# Nanobody design against a bacterial nucleotidyltransferase domain

The target is a bacterial protein containing a polymerase beta nucleotidyltransferase domain. Its binding site spans helices, strands and loops, and combines aromatic and aliphatic side chains with several acidic ones.

Target sequence: MDINNAIKILSESGCKEIFLFGSLVNGNFTNKSDIDIAVNGIKANEYFKILGKLIFSLNNSVDLVDLDENSRFVKFLLKKEELIRVA

Starting nanobody: QVQLVESGGGPVEAGGSLRLSCAASGRTSSINNMAWFRQAPGKEREFLSVLILGIDYTSIADSVKGRFTMSRDPAKITVYLQMNGLKPEDTAVYYCAASEGKSTPIFRYLELIEDWGQGTQVTVSS

Modelled complex:
């Protein structure tokens, strides 16, 4: 089960909090949907290593957002999307 | 400070192939992701593919999977879109985009993307 595997990988990578958003939260999820995940508490230099683990371990396409990134996108996401904490 | 220049478009017969290029220049060290889009007349800009530079990984939209392939030049920030089996419905302006942020979901939010190329026209005749 991809969601449980993603949570395991992220927890083992040292993430503090793990959230889902997008189609998983708004009830539109299909087996072709992206798994949209947002996290905090990871080191910036480990982002791509963690993303690579997720991409190559999961069947669904996965997106990973680092909530600690100081970017317009993260600000937009926090204002516009519902984040549901799962760990 | 990042410039994106697409090339390789033009007329092509149905069933034919084209290879598009997008060369990045300027402050290219700040780019984390590059993507291809297209926009047919009267339609919204459609996502086609993304390259995540940090892990050298490409992903392609289901609508063109098996026909289009994204790749990069390992020596410079240049990406390609190889388009095979072209159909009249592939007629569009093809755009390259780049993101400085790490997160690829930004490409679903077109108004947040700051770095676009000028586009290159692909016209597929029947």
């Amino acid at each position: 089960m991809d969601i449980n595997n993603a949570i395991k990988i992220l927890s083992e990578s040292g993430c503090k909090e793990i959230f889902l958003f997008g189609s998983l939260v708004n009830g539109n999820f299909t087996n072709k949907s992206d798994i949209d995940i947002a996290v905090n508490g990871i080191k910036a230099n480990e982002y791509f290593k963690i993303l690579g683990k997720l991409i190559f371990s999961l069947n669904n396409s996965v997106d990973l957002v680092d909530l600690d990134e100081n970017s317009r996108f993260v600000k937009f996401l926090l204002k516009k999307e519902e984040l549901i904490r799962v760990a | 400070q990042v410039q994106l220049v697409e090339s390789g478009g033009g007329p092509v017969e149905a069933g034919g192939s084209l290879r598009l290029s997008c060369a990045a220049s300027g402050r290219t060290s700040s780019i984390n992701n590059m993507a291809w889009f297209r926009q047919a007349p009267g339609k919204e800009r459609e996502f086609l593919s993304v390259l995540i530079l940090g892990i050298d990984y490409t992903s392609i939209a289901d609508s063109v999977k098996g026909r289009f392939t994204m790749s990069r030049d390992p020596a410079k920030i240049t990406v390609y879109l190889q388009m095979n089996g072209l159909k009249p419905e592939d007629t569009a302006v093809y755009y390259c985009a780049a993101s400085e942020g790490k997160s690829t979901p930004i490409f679903r939010y077109l108004e947040l993307i700051e770095d676009w190329g000028q586009g290159t026209q692909v016209t597929v005749s029947s």

Numbering is sequential along each chain and follows no antibody scheme. All structures and outcomes here are computed predictions, untested by experiment.

Initially, the nanobody's CDR1 and CDR2 loops rest against target Phe48, Leu51, Ile55 and Phe56. CDR3 covers target Tyr47, Phe73 and Phe76, and its Arg108 forms salt bridges with target Asp34, Asp36 and Asp63. Each mutant is built on the current lead, at first the starting nanobody, and compared with it. Changes carry forward only when a mutant takes the lead.

## G54N/K102R/S103G

Binder Gly54 in CDR2 grazes target Phe48. In CDR3, Lys102 lies against target Tyr47 and Phe48 and hydrogen-bonds to Ala44 and Glu69, while Ser103 contacts target Val65 and Phe73. The mutant is predicted to bind more weakly.

Asn54 meets target Phe48, and Arg102 pairs with target Asp66 but leaves Ala44 and Phe48. Gly103 trades the serine's packing for a backbone hydrogen bond to target Tyr47. Lost packing may outweigh the gains, although no change is isolated.

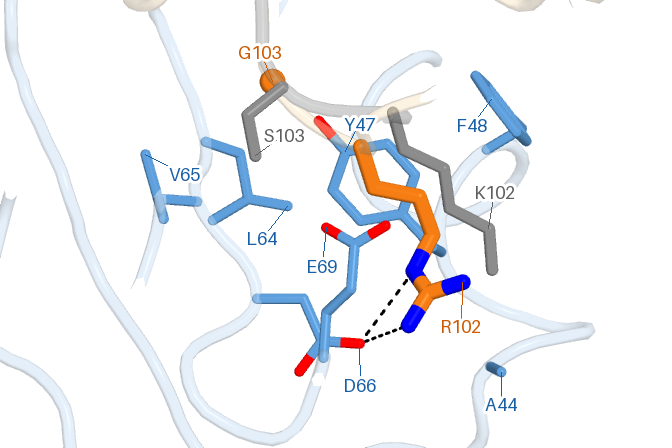
K102R/S103G near target Tyr47, Val65, Asp66 and Glu69, with old side chains gray, new ones orange and target residues blue. Each close-up shows one of several predicted models, with close polar atoms joined by dashes; the description keeps to bonds found in a majority of the models.

## Y109S

Binder Tyr109 in CDR3 rests on target Phe73 and Phe76 and hydrogen-bonds to Glu81. Predicted affinity decreases sharply, and the model cannot place the nanobody reliably. Serine is probably too small to cover these aromatic rings.

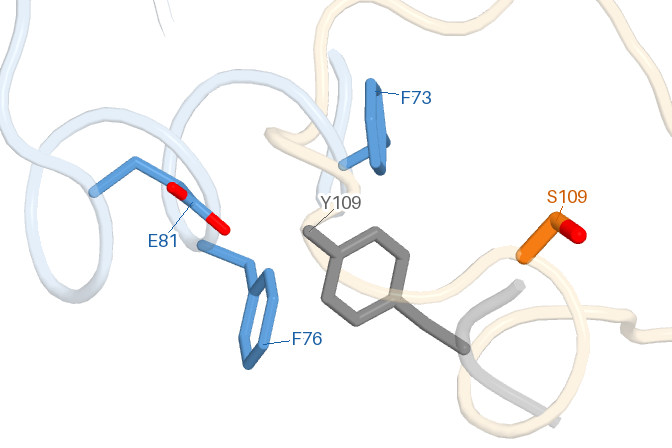
Y109S overlaid on the current lead's pose, beside target Phe73, Phe76 and Glu81.

## G101V/L112E

In CDR3, binder Gly101 skims target Glu69, and Leu112 contacts target Phe76. The predicted effect is strongly negative. No dependable pose emerges, so contacts cannot show whether one change or the combination is responsible.

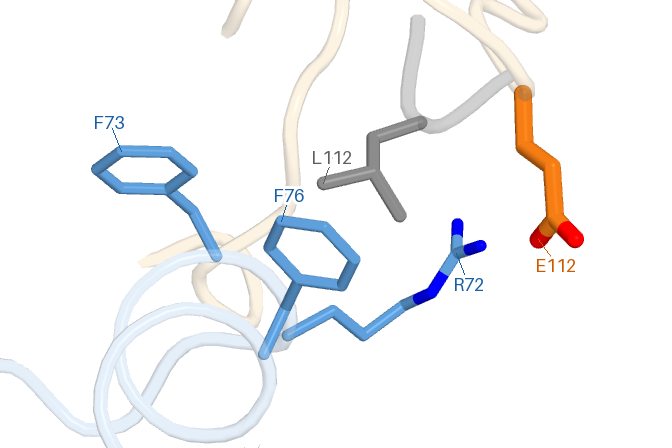
L112E overlaid on the current lead's pose, near target Arg72, Phe73 and Phe76.

## Y109F

This change removes the hydroxyl through which binder Tyr109 bonds to target Glu81. It is predicted to be harmless, with no gain to displace the current lead. Phe109 still covers target Phe73 and Phe76, suggesting that the ring matters more than the hydrogen bond.

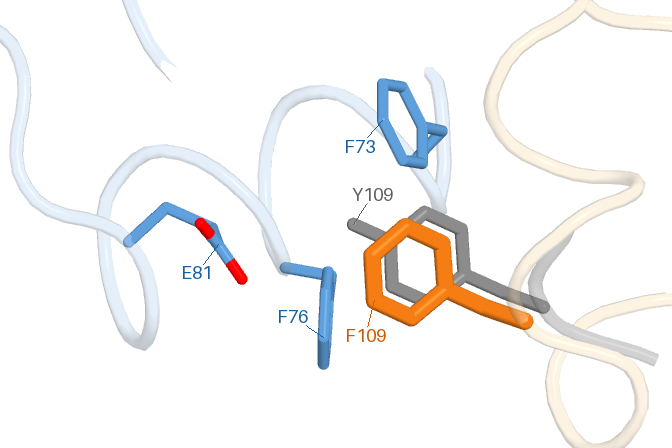
Y109F beside target Phe73, Phe76 and Glu81.

## K102R/T104V/P105I

Binder Lys102 lies along target Tyr47 and Phe48, Thr104 hydrogen-bonds to target Asp63, and Pro105 touches target Asp63 and Phe73. This CDR3 mutant is predicted to bind more tightly and becomes the current lead.

Arg102 retains the aromatic contacts and forms salt bridges with target Asp66 and Glu69. Val104 gives up the hydrogen bond, while Ile105 extends to target Phe21 and Val65. Binder Ser103 loses target Phe73 but bonds to the Leu64 backbone. Broader hydrophobic packing and charge pairing are both plausible contributors.

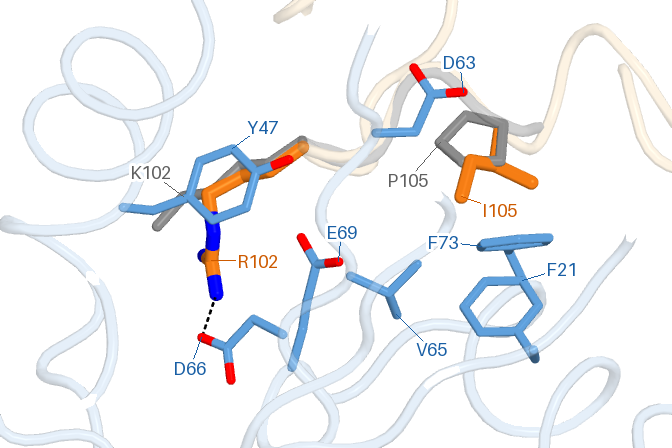
K102R/P105I among target Phe21, Tyr47, Val65, Asp66, Glu69 and Phe73.

## N32L/S103Y/R108Y

Binder Asn32 in CDR1 touches target Phe48, Ser103 contacts target Leu64 and Val65, and Arg108 pairs with the three target aspartates. Predicted affinity decreases steeply, leaving the pose uncertain. Tyrosine cannot replace the arginine's charge and may be too bulky at position 103, but these effects are not separated.

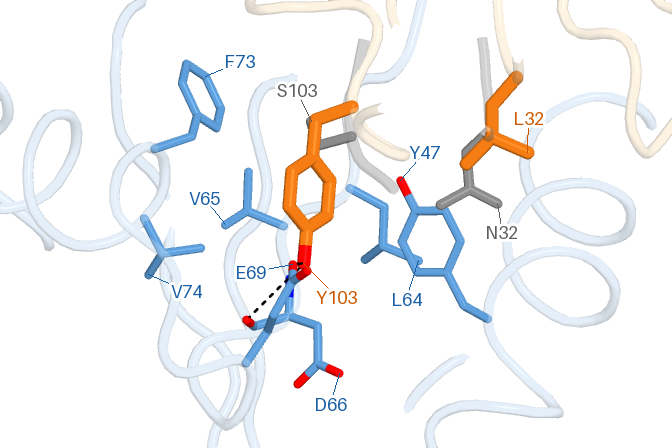
S103Y and N32L, with target residues including Tyr47, Leu64, Val65 and Phe73.

## N32V

Here only binder Asn32, beside target Phe48, is replaced. The change is predicted to be harmful. Val32 keeps that contact, and binder Arg102 adds packing against target Asp66, so the contacts do not explain the decline.

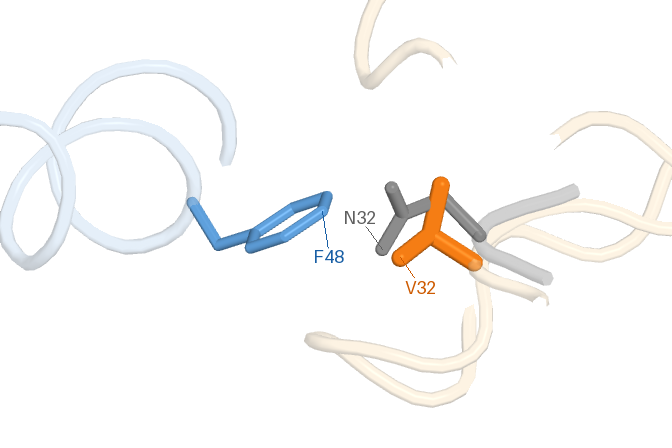
N32V next to target Phe48.

## N32P/G54F/Y109S

Binder Asn32 and Gly54 border target Phe48, while Tyr109 spans target Phe73, Phe76 and Glu81. The mutant is predicted to bind more weakly.

Pro32 and Phe54 both contact target Phe48, but Ser109 only brushes target Phe76. Losing the ring at 109 is a likely cause, consistent with Y109S alone, though the other changes may contribute.

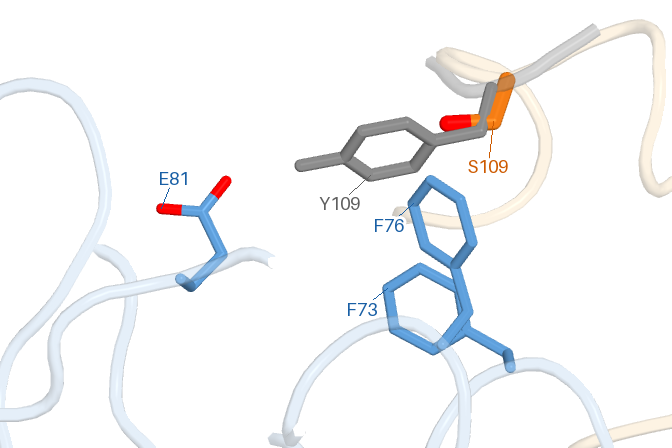
Y109S with target Phe73, Phe76 and Glu81.

## G54A/R102Y

Binder Gly54 has little contact with target Phe48. Arg102 lies against target Ala44, Tyr47, Phe48 and Glu69, with salt bridges to Asp66 and Glu69. Predicted affinity increases, and both changes enter the current lead.

Ala54 packs against target Phe48. Tyr102 loses the salt bridges but keeps contact with all four packing partners, including the backbone hydrogen bond to target Glu69. Positive charge therefore seems dispensable here. The gain could come from the new ring, the added methyl group or both.

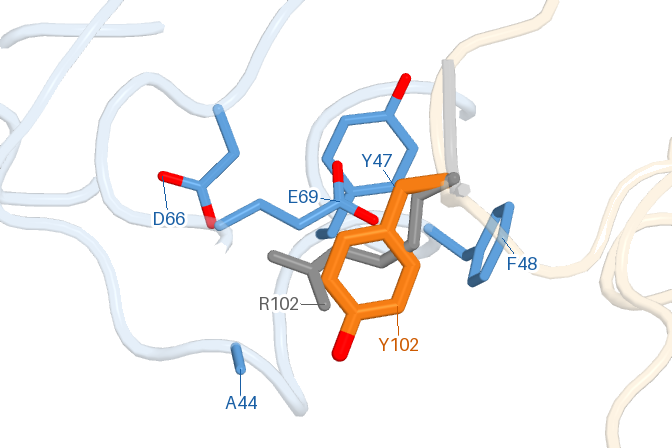
R102Y among target Ala44, Tyr47, Phe48, Asp66 and Glu69.

## N33W/Y102F

Binder Asn33 in CDR1 grazes target Phe48, and Tyr102 sits against target Ala44, Tyr47, Phe48 and Glu69. The pair is predicted to be very harmful, and no reliable pose is found. Tryptophan may crowd the neighboring loops, but a role for the lost tyrosine hydroxyl cannot be excluded.

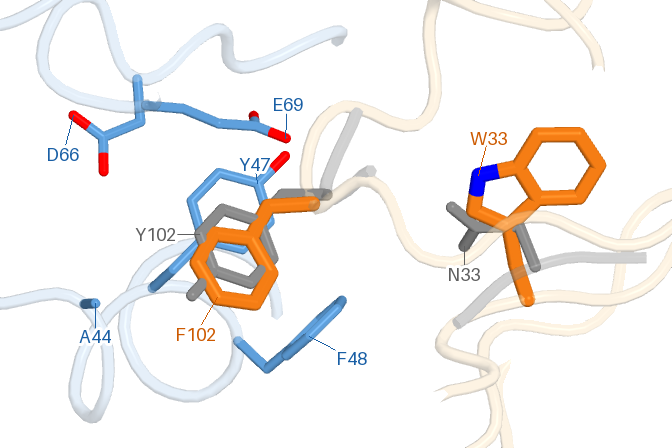
Y102F and N33W, with target Ala44, Tyr47, Phe48, Asp66 and Glu69.

## G101V

Binder Gly101, which only skims target Glu69, is now replaced on its own. The predicted effect is positive, and this mutant becomes the current lead.

Val101 reaches target Phe73, probably adding hydrophobic packing that glycine cannot supply. The earlier decline with G101V/L112E may reflect the pairing or the different CDR3 background.

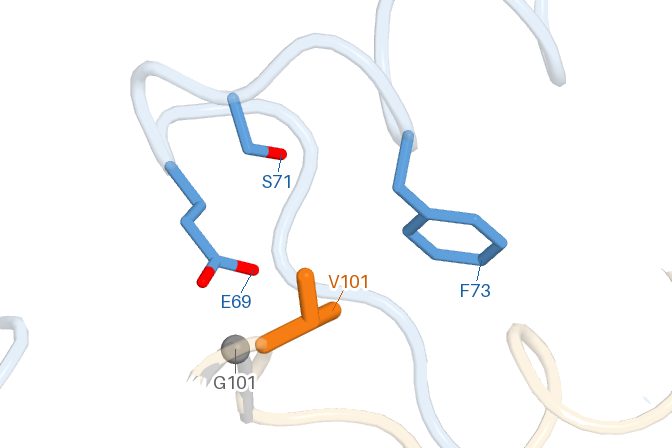
G101V near target Glu69, Ser71 and Phe73.

## L112E

Binder Leu112 now contacts both target Phe73 and Phe76. Predicted affinity is essentially unchanged, so the current lead keeps leucine.

Glu112 touches both rings, although binder Ser103 loses a regained contact with target Phe73 and Ile105 leaves target Asp63. Glutamate's methylene groups may supply enough packing in this background. Neither half of G101V/L112E reproduces that pair's decline when added separately here.

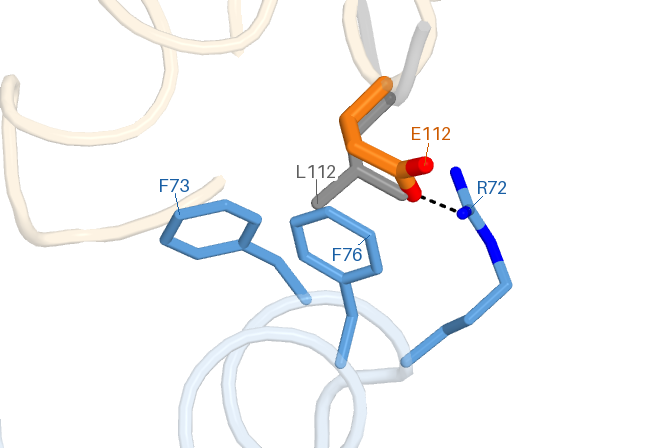
L112E beside target Arg72, Phe73 and Phe76.

## V101A/L112K

Binder Val101 rests on target Phe73, and Leu112 on target Phe73 and Phe76. Together the changes are predicted to be harmful.

Lys112 keeps both contacts, but Ala101 scarcely reaches target Phe73, and binder Ser103 loses it. Reduced packing at 101 fits the G101V result, although lysine's charge may also matter.

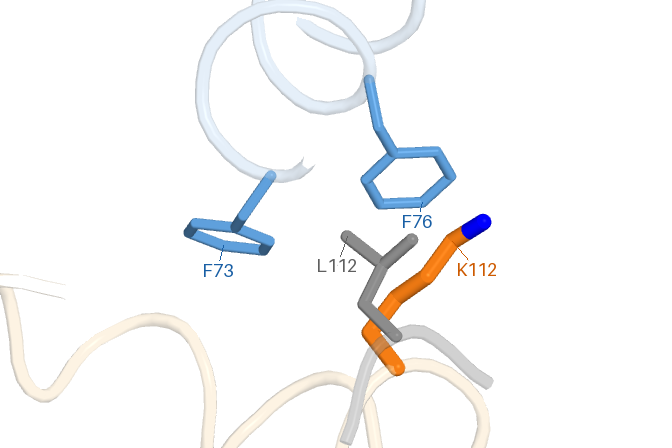
L112K against target Phe73 and Phe76.

## Y57L

Binder Tyr57 in CDR2 lies on target Ile55 and Phe56. The predicted effect is neutral, and the current lead stands. Leu57 retains only target Ile55, which suggests that the Phe56 contact adds little.

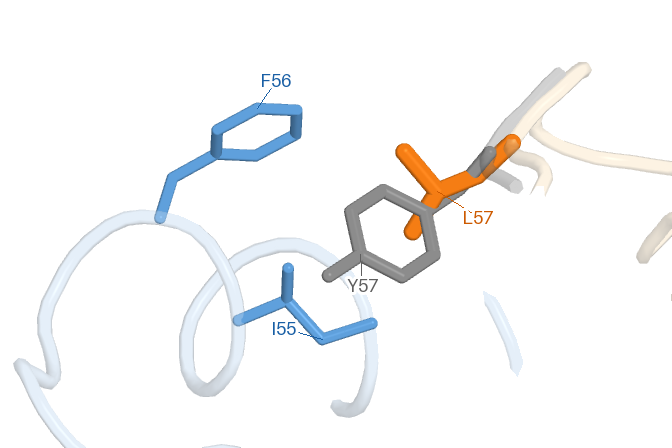
Y57L near target Ile55 and Phe56.

## Y57M

Methionine replaces the same binder tyrosine over target Ile55 and Phe56. The mutant is predicted to bind about as tightly as the current lead and is not adopted. Met57 merely brushes target Ile55, so this edge of the interface appears tolerant.

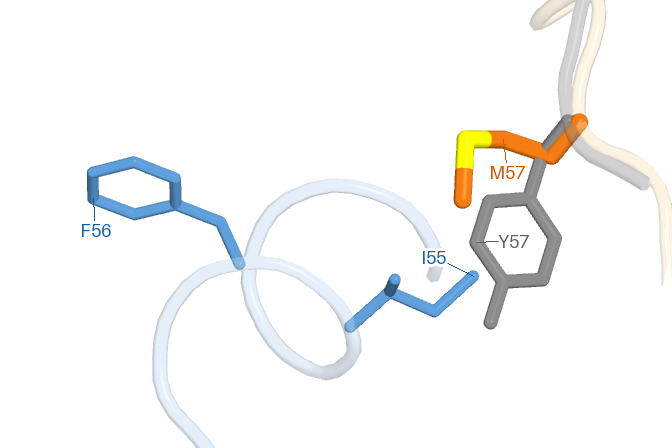
Y57M near target Ile55 and Phe56.

## E100S/Y102G/I105A

In CDR3, binder Glu100 grazes target Glu69, and Tyr102 covers target Ala44, Tyr47, Phe48 and Glu69. Ile105 contacts target Phe21, Asp36, Asp63, Val65 and Phe73. Predicted affinity decreases.

Ser100 remains peripheral, and Ala105 makes only faint contacts. Gly102 forms backbone hydrogen bonds to target Tyr47 and Glu69, while binder Ser103 gains one to Tyr47 and loses Phe73. These bonds probably cannot compensate for two large side chains, whose separate contributions remain unresolved.

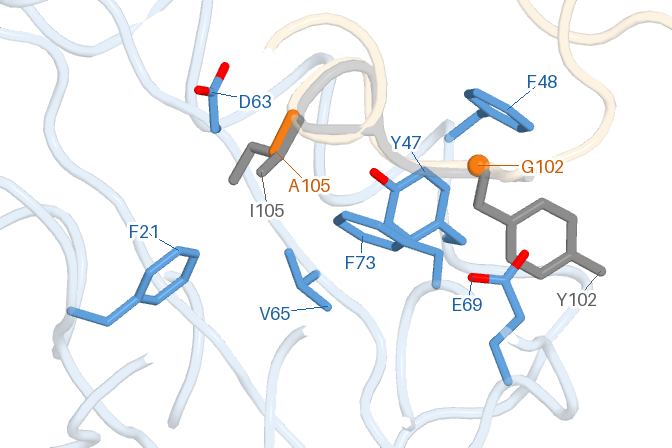
Y102G/I105A among target Phe21, Tyr47, Phe48, Val65, Glu69 and Phe73.

## The resulting design

The best design overall carries G54A/G101V/K102Y/T104V/P105I relative to the start. It is predicted to bind much more tightly than the starting nanobody, and its interface is modelled with confidence.

Final sequence: QVQLVESGGGPVEAGGSLRLSCAASGRTSSINNMAWFRQAPGKEREFLSVLILAIDYTSIADSVKGRFTMSRDPAKITVYLQMNGLKPEDTAVYYCAASEVYSVIIFRYLELIEDWGQGTQVTVSS

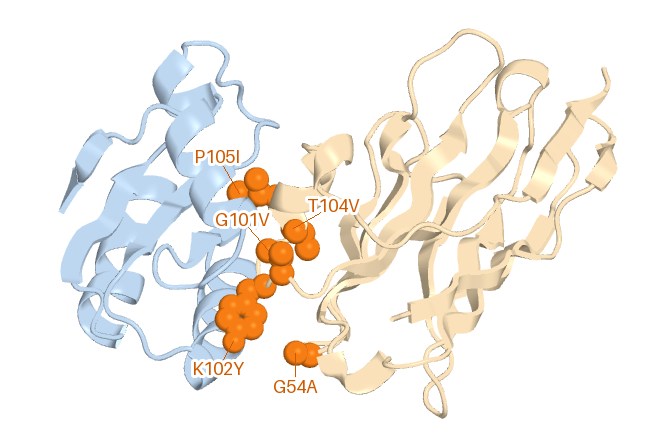
The final complex, with the target pale blue, the nanobody pale orange and side chains that differ from the start as orange spheres.

## What the target wants from a binder

The predictions favor a CDR3 that covers the target's aromatic residues. The clearest single-change evidence supports tyrosine or phenylalanine at binder position 109, over target Phe73 and Phe76, and valine at 101, against target Phe73. Combined changes support tyrosine at 102 beside target Tyr47 and Phe48, isoleucine at 105 toward target Phe21 and Val65, and alanine at 54 against target Phe48.

The favored designs also retain binder Ser103 by the target Leu64 backbone and positively charged Arg108 at target Asp34, Asp36 and Asp63, though neither is tested alone. Binder Ile52, Ile55, Ile106 and Glu114, which pairs with target Arg72, contribute contacts but are never varied. Binder position 57 accepts leucine or methionine, while tolerance of glutamate at 112 may depend on its neighbors.

The predictions argue against serine at binder position 109 and valine at 32. Less certainly, since the evidence comes from combined changes, they disfavor shrinking 101, 102 or 105, adding bulk at 33 or 103, and removing the charge at 108.